# Reshaping a nanobody against citrate lyase subunit gamma

The target was citrate lyase subunit gamma: MIEAGTHEKGDVFVSIEEGKREVIVKSKLERLYGDAIRETVEEVTRGIEAKIVVEDLGALDWVLRARLEAAIRKYGGEKI

The starting nanobody was: EVQLVESGGGLVQAGGSLRLSCVASGISSSILYMAWYRQPPGNERDWVATILGKKRFYADSVKGRFTVSRDNAKNTLYLQMNSLEPEDTATYYCWDQGNRIWGQGTLVTVSS

Folding the sequences together gives this model.
């Protein structure tokens, strides 16, 4: 399991593990921003066949993208 | 300026093979997270294969027939397509996630 980010306010926690593609987005702001967060996750992780879990604690879009990219690079074998 | 240029498309009979190339040029080109997509005539662009560091991912429709690879010395991403079928007919596009750019595409036509 590869992880990036934290569970703190204003951050997002991202995990990636081996498996069939499954994208799970959990957000405290699901009603307001759930679709937008999910769209970003689908865009950034497109073509990765893995289980991807995103737990959002109110992250801005650029934070979400940064955490996703960090997790993806680790999953591809890049040392962080 | 960063550019992606695909080549290698053409007309081939069913059962045949083609090798597509995507040459990346520009500043800090890195084949760490790139993909092949295809757009069949009159349809949306579909994901085909991804290279992510040491990992390779394939759409179910192409597993066992297509292989993605790279040559970092030439900044080139490859797609080896074997056992081609008419359903593989499409314009094939190279995608670089890091720079969020597409190539211009290369047409592959598979005749029965």
């Amino acid at each position: 399991m590869i992880e990036a980010g934290t569970h703190e306010k204003g951050d997002v926690f991202v995990s990636i593990e081996e498996g069939k593609r499954e994208v799970i987005v959990k957000s405290k702001l699901e009603r307001l921003y759930g679709d937008a967060i999910r769209e970003t996750v689908e865009e950034v992780t497109r073509g990765i066949e893995a289980k991807i879990v995103v737990e959002d604690l109110g992250a801005l879009d650029w934070v979400l993208r940064a955490r996703l990219e960090a997790a993806i690079r680790k999953y591809g074998g890049e040392k962080i | 300026e960063v550019q992606l240029v695909e080549s290698g498309g053409g007309l081939v009979q069913a059962g045949g093979s083609l090798r597509l190339s995507c040459v990346a040029s520009g500043i800090s080109s890195s084949i760490l997270y790139m993909a092949w997509y295809r757009q069949p005539p009159g349809n949306e662009r579909d994901w085909v294969a991804t290279i992510l560091g040491k990992k390779r991912f394939y759409a179910d429709s192409v597993k066992g027939r297509f292989t993605v690879s790279r040559d970092n010395a030439k900044n080139t991403l490859y797609l080896q397509m074997n056992s081609l079928e008419p359903e593989d007919t499409a314009t094939y596009y190279c995608w670089d996630q890091g720079n969020r750019i597409w190539g211009q595409g290369t047409l592959v036509t598979v005749s029965s």

All structures here were computed, so every effect on binding is a prediction rather than a measurement.

## CDR1 and CDR2 at the target's isoleucines

The first trial swapped the binder's Tyr33 to Arg in CDR1 and Leu52 to Glu in CDR2 (numbering runs sequentially along each chain). The pair was expected to hurt badly. Both original side chains had rested against the target's Ile48 and Ile72, and the variant had no reliable binding position. Burying charge beside hydrocarbon is costly, which may explain the result.

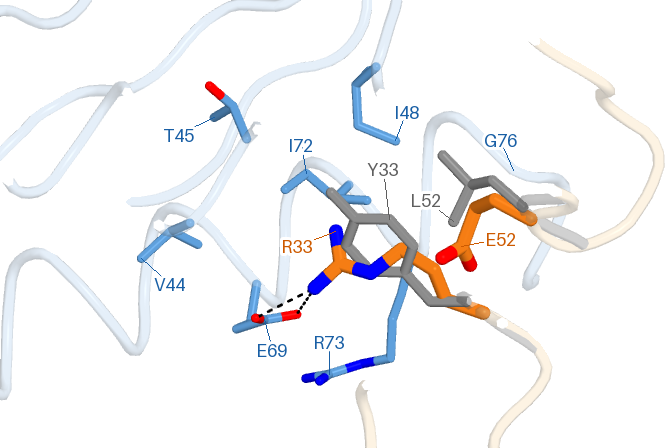
Tyr33 to Arg and Leu52 to Glu near target Ile48 and Ile72, with old side chains in gray, new ones in orange and target residues in blue. Here and below, any dashes link polar atoms that lie close in one sampled model; only those that persist from model to model count as bonds in the text.

Tyr33 to Asn, tried alone, was expected to help. Tyrosine had hydrogen-bonded to the backbone of target Val44 and Arg46, whereas asparagine only grazed the two isoleucines. Elsewhere, binder Leu32 gained contact with target Arg73, and binder Leu52 traded target Ile48 for Tyr75. The contacts did not clearly explain the gain, though the ring may have been an awkward fit. This design became the parent, the base for further swaps.

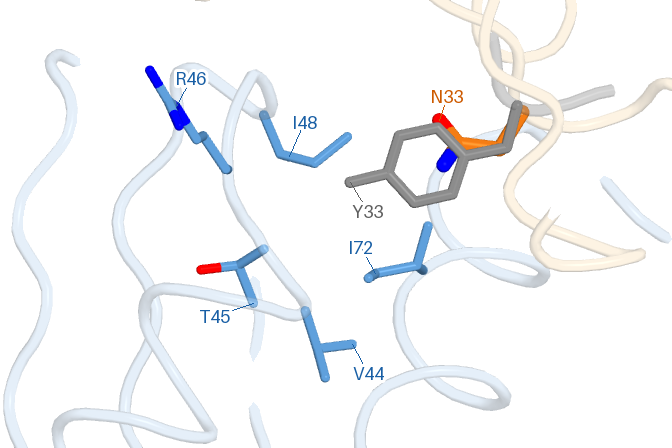
Tyr33 to Asn beside target Val44, Arg46, Ile48 and Ile72.

## CDR2 and the end of a target helix

Changing Gly53 to Leu in CDR2 was expected to hurt. Glycine had only brushed target Gly76, at the end of a helix, while leucine lay against Arg73, Gly76 and Gly77. The binder shifted, and its Leu32 and Trp47 lost contact with target Arg73 and Glu49, respectively. Making room for the side chain may have cost more than it returned.

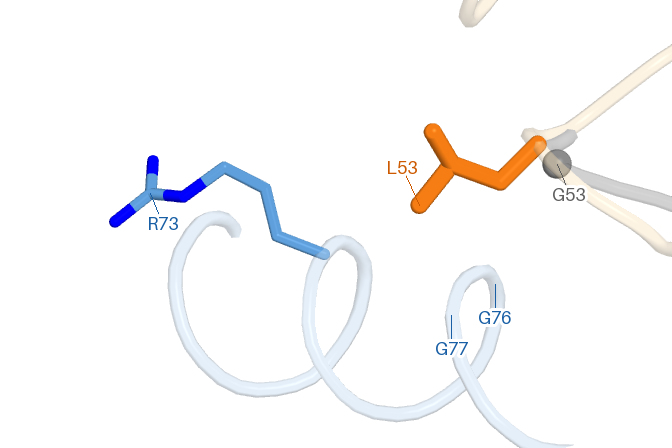
Gly53 to Leu with target Arg73, Gly76 and Gly77.

The next trial combined Thr50 to Ser in CDR2 with Gly98 to Gln in CDR3, and was expected to hurt. Threonine had hydrogen-bonded to the backbone of target Gly47. With the binder displaced, serine bonded to target Gly76 instead, and glutamine reached target Glu49, where glycine had lacked a steady partner. Binder Trp47 and Phe57 lost their respective contacts with target Gly47 and Ile48, suggesting a poorer fit along that loop.

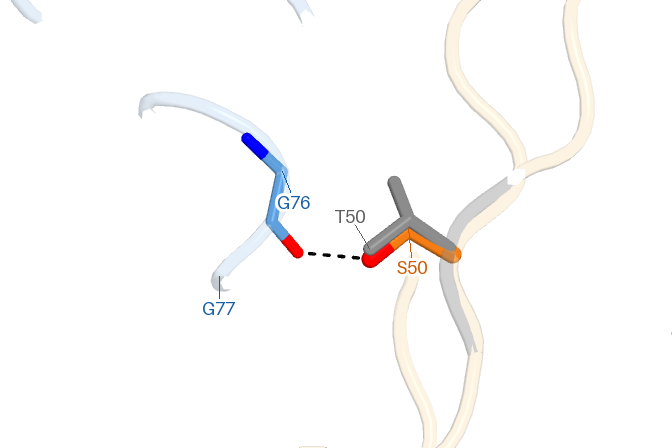
Thr50 to Ser near target Gly76 and Gly77, with the old binder superimposed on the new pose.

Gly53 to Tyr was expected to hurt as well. The ring reached target Arg73, Gly76 and Glu78, well beyond glycine's light touch. As with leucine, the binder moved, separating its Leu32 from target Arg73 and its Leu52 from target Tyr75. In this parent, bulk at position 53 seemed to unsettle neighboring contacts.

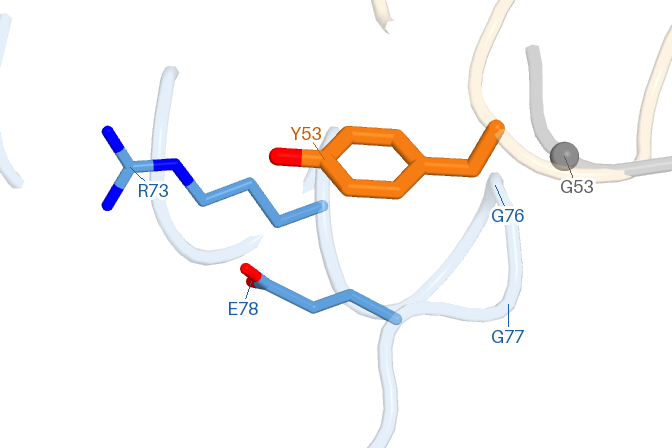
Gly53 to Tyr beside target Arg73, Gly76 and Glu78.

## CDR3 and the target's helices

Together, Lys54 to Ala in CDR2 and Gly98 to Phe in CDR3 were expected to help, and both were carried into the parent. Alanine skimmed target Gly76 much as lysine had. Phenylalanine gave the previously unengaged position 98 contacts with target Glu69, Ile72 and Arg73. An aromatic ring can cover both an isoleucine and the hydrocarbon stems of charged residues, making this a plausible source of the gain, although neither swap was tested alone.

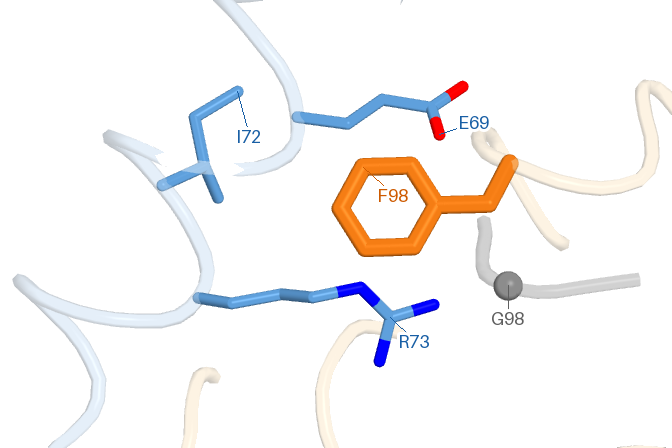
Gly98 to Phe with target Glu69, Ile72 and Arg73.

Leu32 to Lys in CDR1, paired with Arg100 to Ile in CDR3, was expected to hurt. Leu32 had no steady contact in this parent, and lysine only just reached target Glu78. Arg100 had formed a salt bridge with target Glu43 while sitting near the like charge of target Arg65. Isoleucine hardly engaged either, so the lost attraction may have outweighed any relief from repulsion.

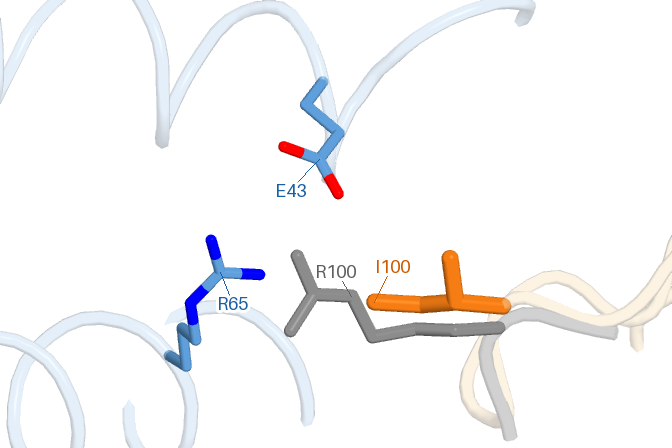
Arg100 to Ile near target Glu43 and Arg65.

## The acidic residues around CDR2

Another trial joined Leu32 to Lys with Gly53 to Leu. This combination was expected to help, and it became the parent. Lysine again only grazed target Glu78, but leucine now packed against that residue and binder Asn33 hydrogen-bonded to it. Binder Ala54 also gained a backbone hydrogen bond with target Gly76, and binder Phe57 met target Tyr75. Both swaps had appeared in less favorable designs, so their value apparently depended on the residues around them.

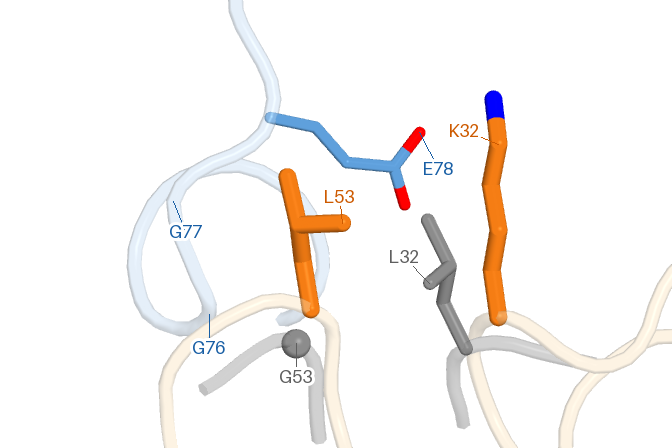
Gly53 to Leu and Leu32 to Lys near target Gly76, Gly77 and Glu78.

Swapping Lys32 to Arg and Lys55 to Met was expected to hurt severely, and no dependable complex emerged. Position 32 kept its charge and had little contact to lose. Lys55, in CDR2, had paired with target Glu18 while lying along Tyr75 and Gly76. Methionine can mimic lysine's stem but cannot form its salt bridge, a likely contributor to the decline.

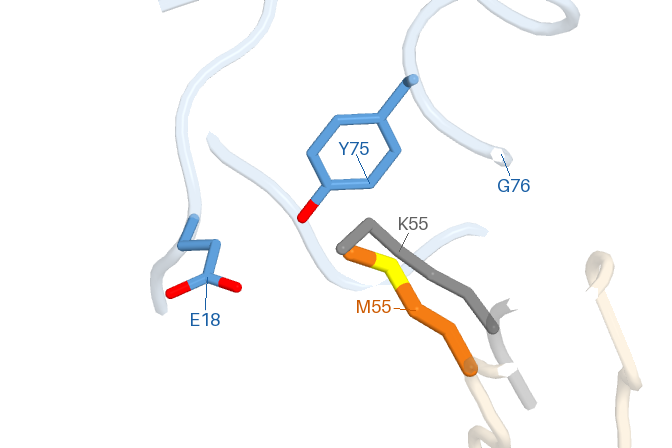
Lys55 to Met beside target Glu18, Tyr75 and Gly76.

Lys32 to Met with Leu52 to Ser was also expected to hurt greatly. The binder's placement became uncertain. Lys32 had been at the fringe of target Glu78, whereas Leu52 had covered target Ile48, Ile72 and Gly76. Small, polar serine probably could not fill that hydrophobic space, though the lost charge at position 32 may have mattered too.

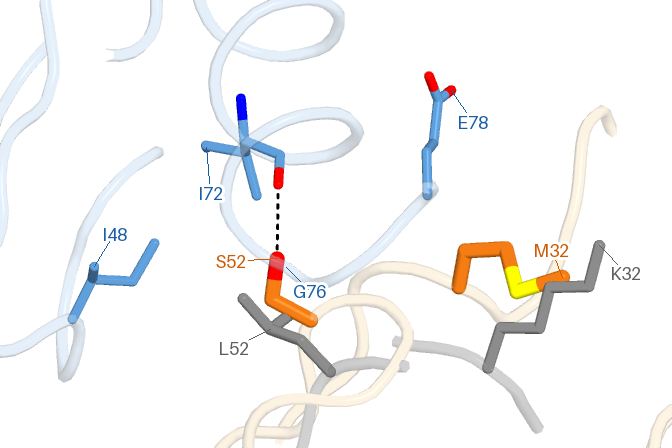
Leu52 to Ser and Lys32 to Met with target Ile48, Ile72, Gly76 and Glu78.

Next came Lys55 to Ser and Phe98 to Val, which were expected to hurt sharply. Serine lacked the charge and length of the lysine that had reached target Glu18, and valine offered less surface than the ring that had spanned target Glu69, Ile72 and Arg73. With no trustworthy bound structure, the two effects could not be separated.

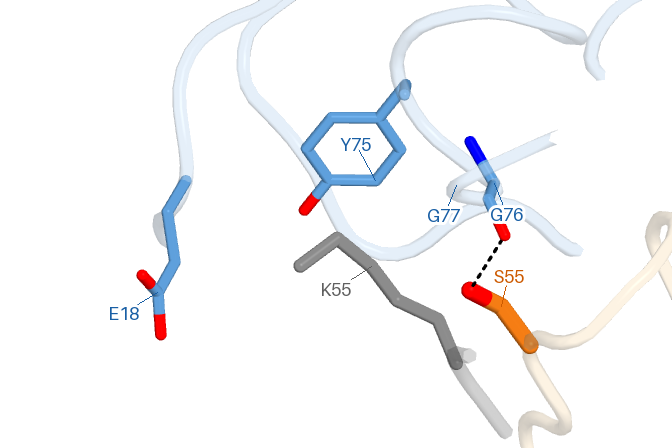
Lys55 to Ser near target Glu18, Tyr75 and Gly76.

## The surface from Ile48 to Glu78

On its own, Gln97 to Trp in CDR3 was expected to hurt. Glutamine had hydrogen-bonded to the backbone of target Val44 and Arg46. Tryptophan leaned on target Glu69 and Ile72 instead, and binder Leu52 lost contact with target Ile48. Backbone exposed at the end of a helix needs polar partners, which an amide probably supplied better than a bulky ring.

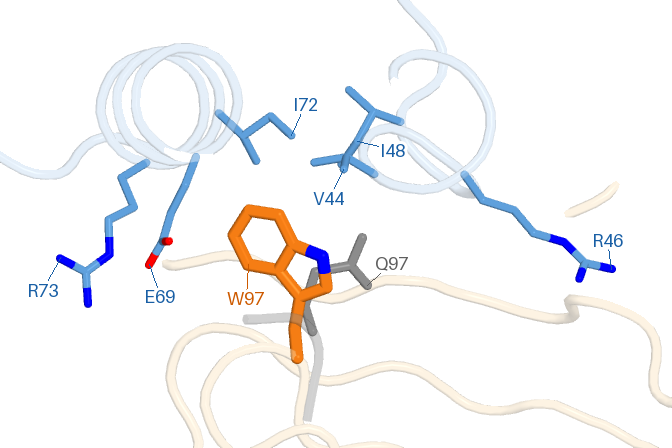
Gln97 to Trp among target Val44, Arg46, Glu69 and Ile72.

A trial of Leu52 to Ile and Leu53 to Tyr was expected to hurt. Isoleucine kept leucine's target partners, Ile48, Ile72 and Gly76. Tyrosine added contact with target Gly76 and hydrogen-bonded to Glu78, but binder Asn33 lost its own bond to that glutamate. This exchange left no obvious reason for the decline.

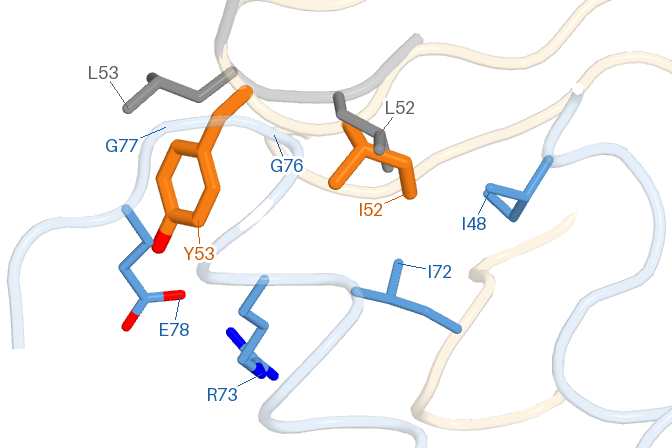
Leu52 to Ile and Leu53 to Tyr with target Ile48, Ile72, Gly76 and Glu78.

Leu53 to Phe and Phe57 to Leu, both in CDR2, were expected to hurt a great deal. The new ring at 53 extended beyond target Glu78 to Arg73 and Gly76, while the smaller residue at 57 kept target Ile48 but lost Glu49 and Tyr75. Binder Asn33 and Gln97 also lost hydrogen bonds, and binder Phe98 left target Ile72. The added packing apparently could not offset losses across all three CDRs.

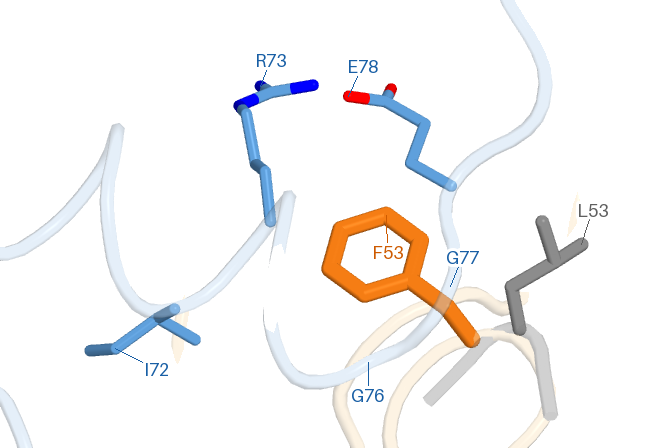
Leu53 to Phe beside target Arg73, Gly76 and Glu78.

Changing Asn33 to Tyr and Phe98 to Tyr was expected to hurt heavily. The restored Tyr33 found no stable partner, giving up asparagine's bond to target Glu78 without recovering its starting contacts. Tyr98 only skimmed target Arg73, where phenylalanine had also covered Glu69 and Ile72. Its hydroxyl may have been hard to accommodate, but either swap could have been responsible.

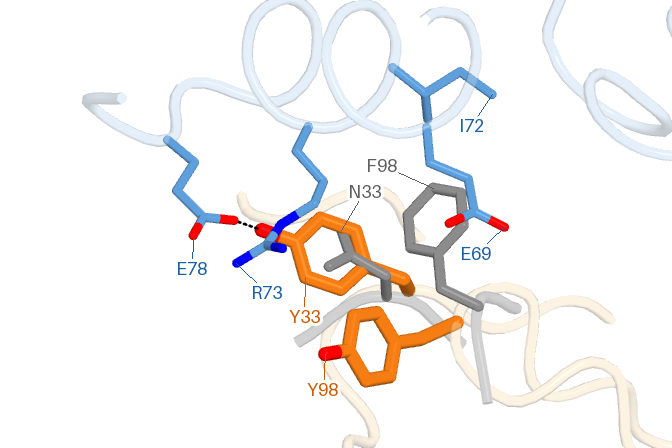
Asn33 to Tyr and Phe98 to Tyr near target Glu69, Ile72, Arg73 and Glu78.

## The CDR2 turn beside Tyr75 and Gly76

The pairing of Leu52 to Phe with Ala54 to Asp was expected to hurt badly, and yielded no convincing bound arrangement. Leucine had fitted against the target's isoleucines, and alanine's backbone had bonded to target Gly76. A larger ring may have crowded the first site, while aspartate may have brought an unwelcome charge near the target's backbone carbonyls.

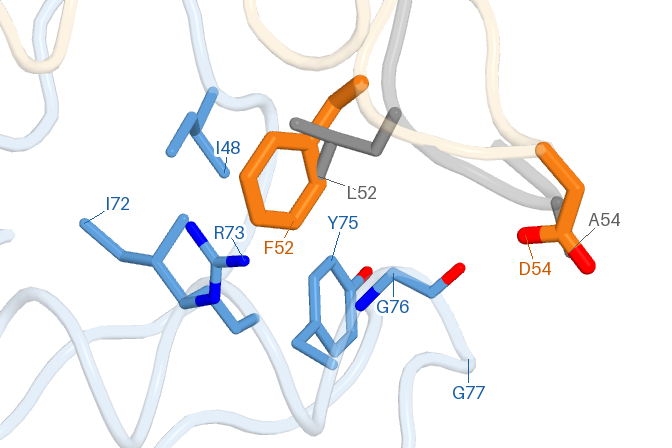
Leu52 to Phe and Ala54 to Asp with target Ile48, Ile72 and Gly76.

Leu53 to Gly plus Lys55 to Arg was expected to hurt. Arginine preserved the salt bridge to target Glu18 and added hydrogen bonds to Tyr75. Glycine, however, gave up the packing on target Glu78, and binder Ala54 lost its backbone bond to target Gly76. A more flexible turn may have outweighed arginine's extra interactions.

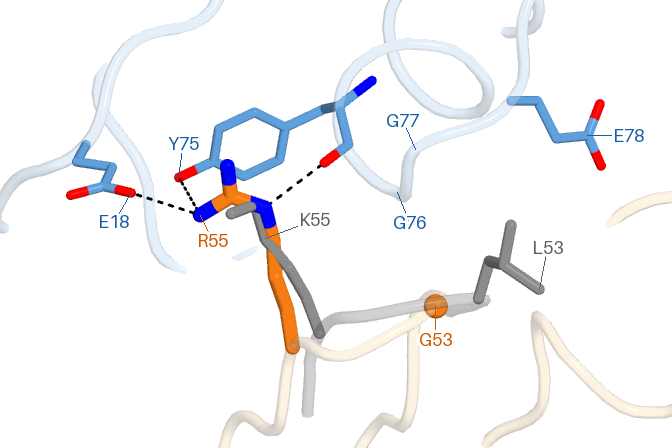
Lys55 to Arg and Leu53 to Gly near target Glu18, Tyr75, Gly76 and Glu78.

Made together, Ala54 to Gln and Lys55 to Asn were expected to hurt severely. The parent had used these positions to engage the target's Gly76 backbone and Glu18, and the variant could not be placed reliably. Short, neutral asparagine cannot make a salt bridge, so the result fitted the other trials that removed this charge.

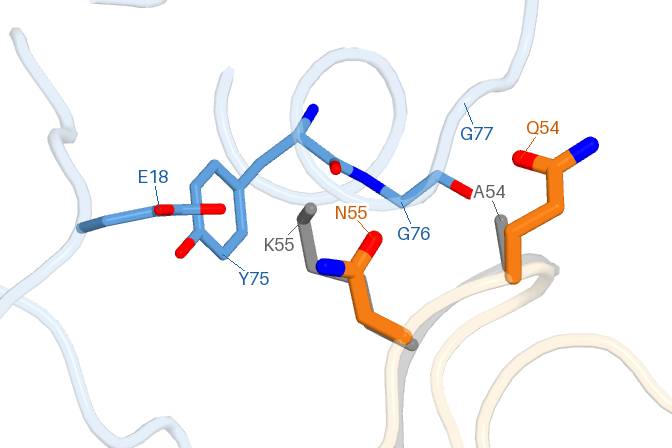
Lys55 to Asn and Ala54 to Gln beside target Glu18, Tyr75 and Gly76.

Thr50 to Glu with Lys55 to Arg was expected to hurt greatly, leaving the binding position unresolved. Arginine had reached target Glu18 in an earlier trial, so suspicion fell more on glutamate. Threonine had hydrogen-bonded to the backbone of target Gly47, and a longer, charged side chain probably suited those close quarters poorly.

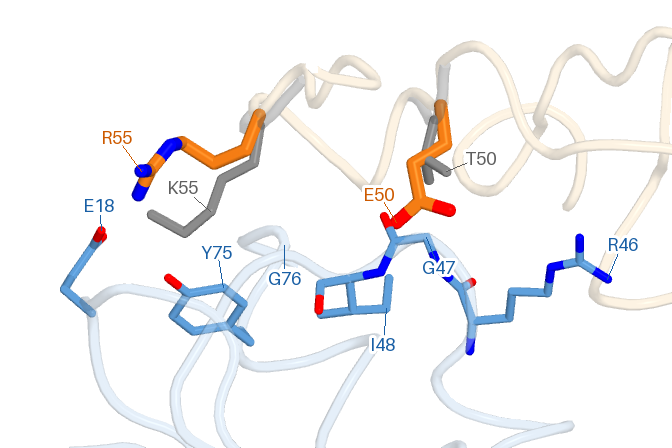
Lys55 to Arg and Thr50 to Glu near target Glu18, Gly47 and Tyr75, with the variant superimposed on the parent's pose.

## The whole interface

The best design came from the eighth trial: EVQLVESGGGLVQAGGSLRLSCVASGISSSIKNMAWYRQPPGNERDWVATILLAKRFYADSVKGRFTVSRDNAKNTLYLQMNSLEPEDTATYYCWDQFNRIWGQGTLVTVSS

It carried Leu32 to Lys, Tyr33 to Asn, Gly53 to Leu, Lys54 to Ala and Gly98 to Phe. Together these were expected to help greatly relative to the start, and the interface was modeled with confidence.

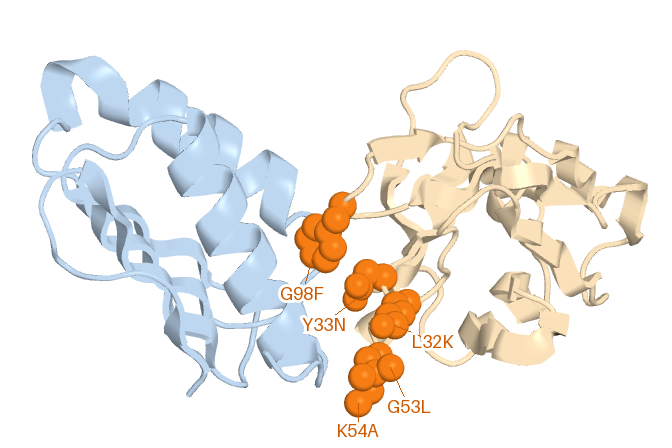
The final complex, with the target in pale blue, the binder in pale orange and the side chains that differ from the start as orange spheres.

The predictions favored a binder that covered the target's Ile48 and Ile72 with well-fitted hydrophobic side chains: leucine at 52, and phenylalanine at 57 and 98. Around them, they favored compact polar residues, with Thr50 and Gln97 bonding to the target's backbone and Asn33 to its Glu78. Lys55 supplied a positive charge for target Glu18, and the framework's Tyr37 and Trp47 rested on the target loop from Arg46 to Glu49. Leu53 was favored only in a design that also had Lys32, Ala54 and Phe98.

The predictions argued against polar or charged residues at 52, a neutral residue at 55, acids at 50 or 54, and replacing either phenylalanine, although all of that evidence came from paired swaps. Single swaps argued against tyrosine at 33 or 53 and tryptophan at 97. On this target, the models often preferred keeping the existing fit to adding a bigger side chain.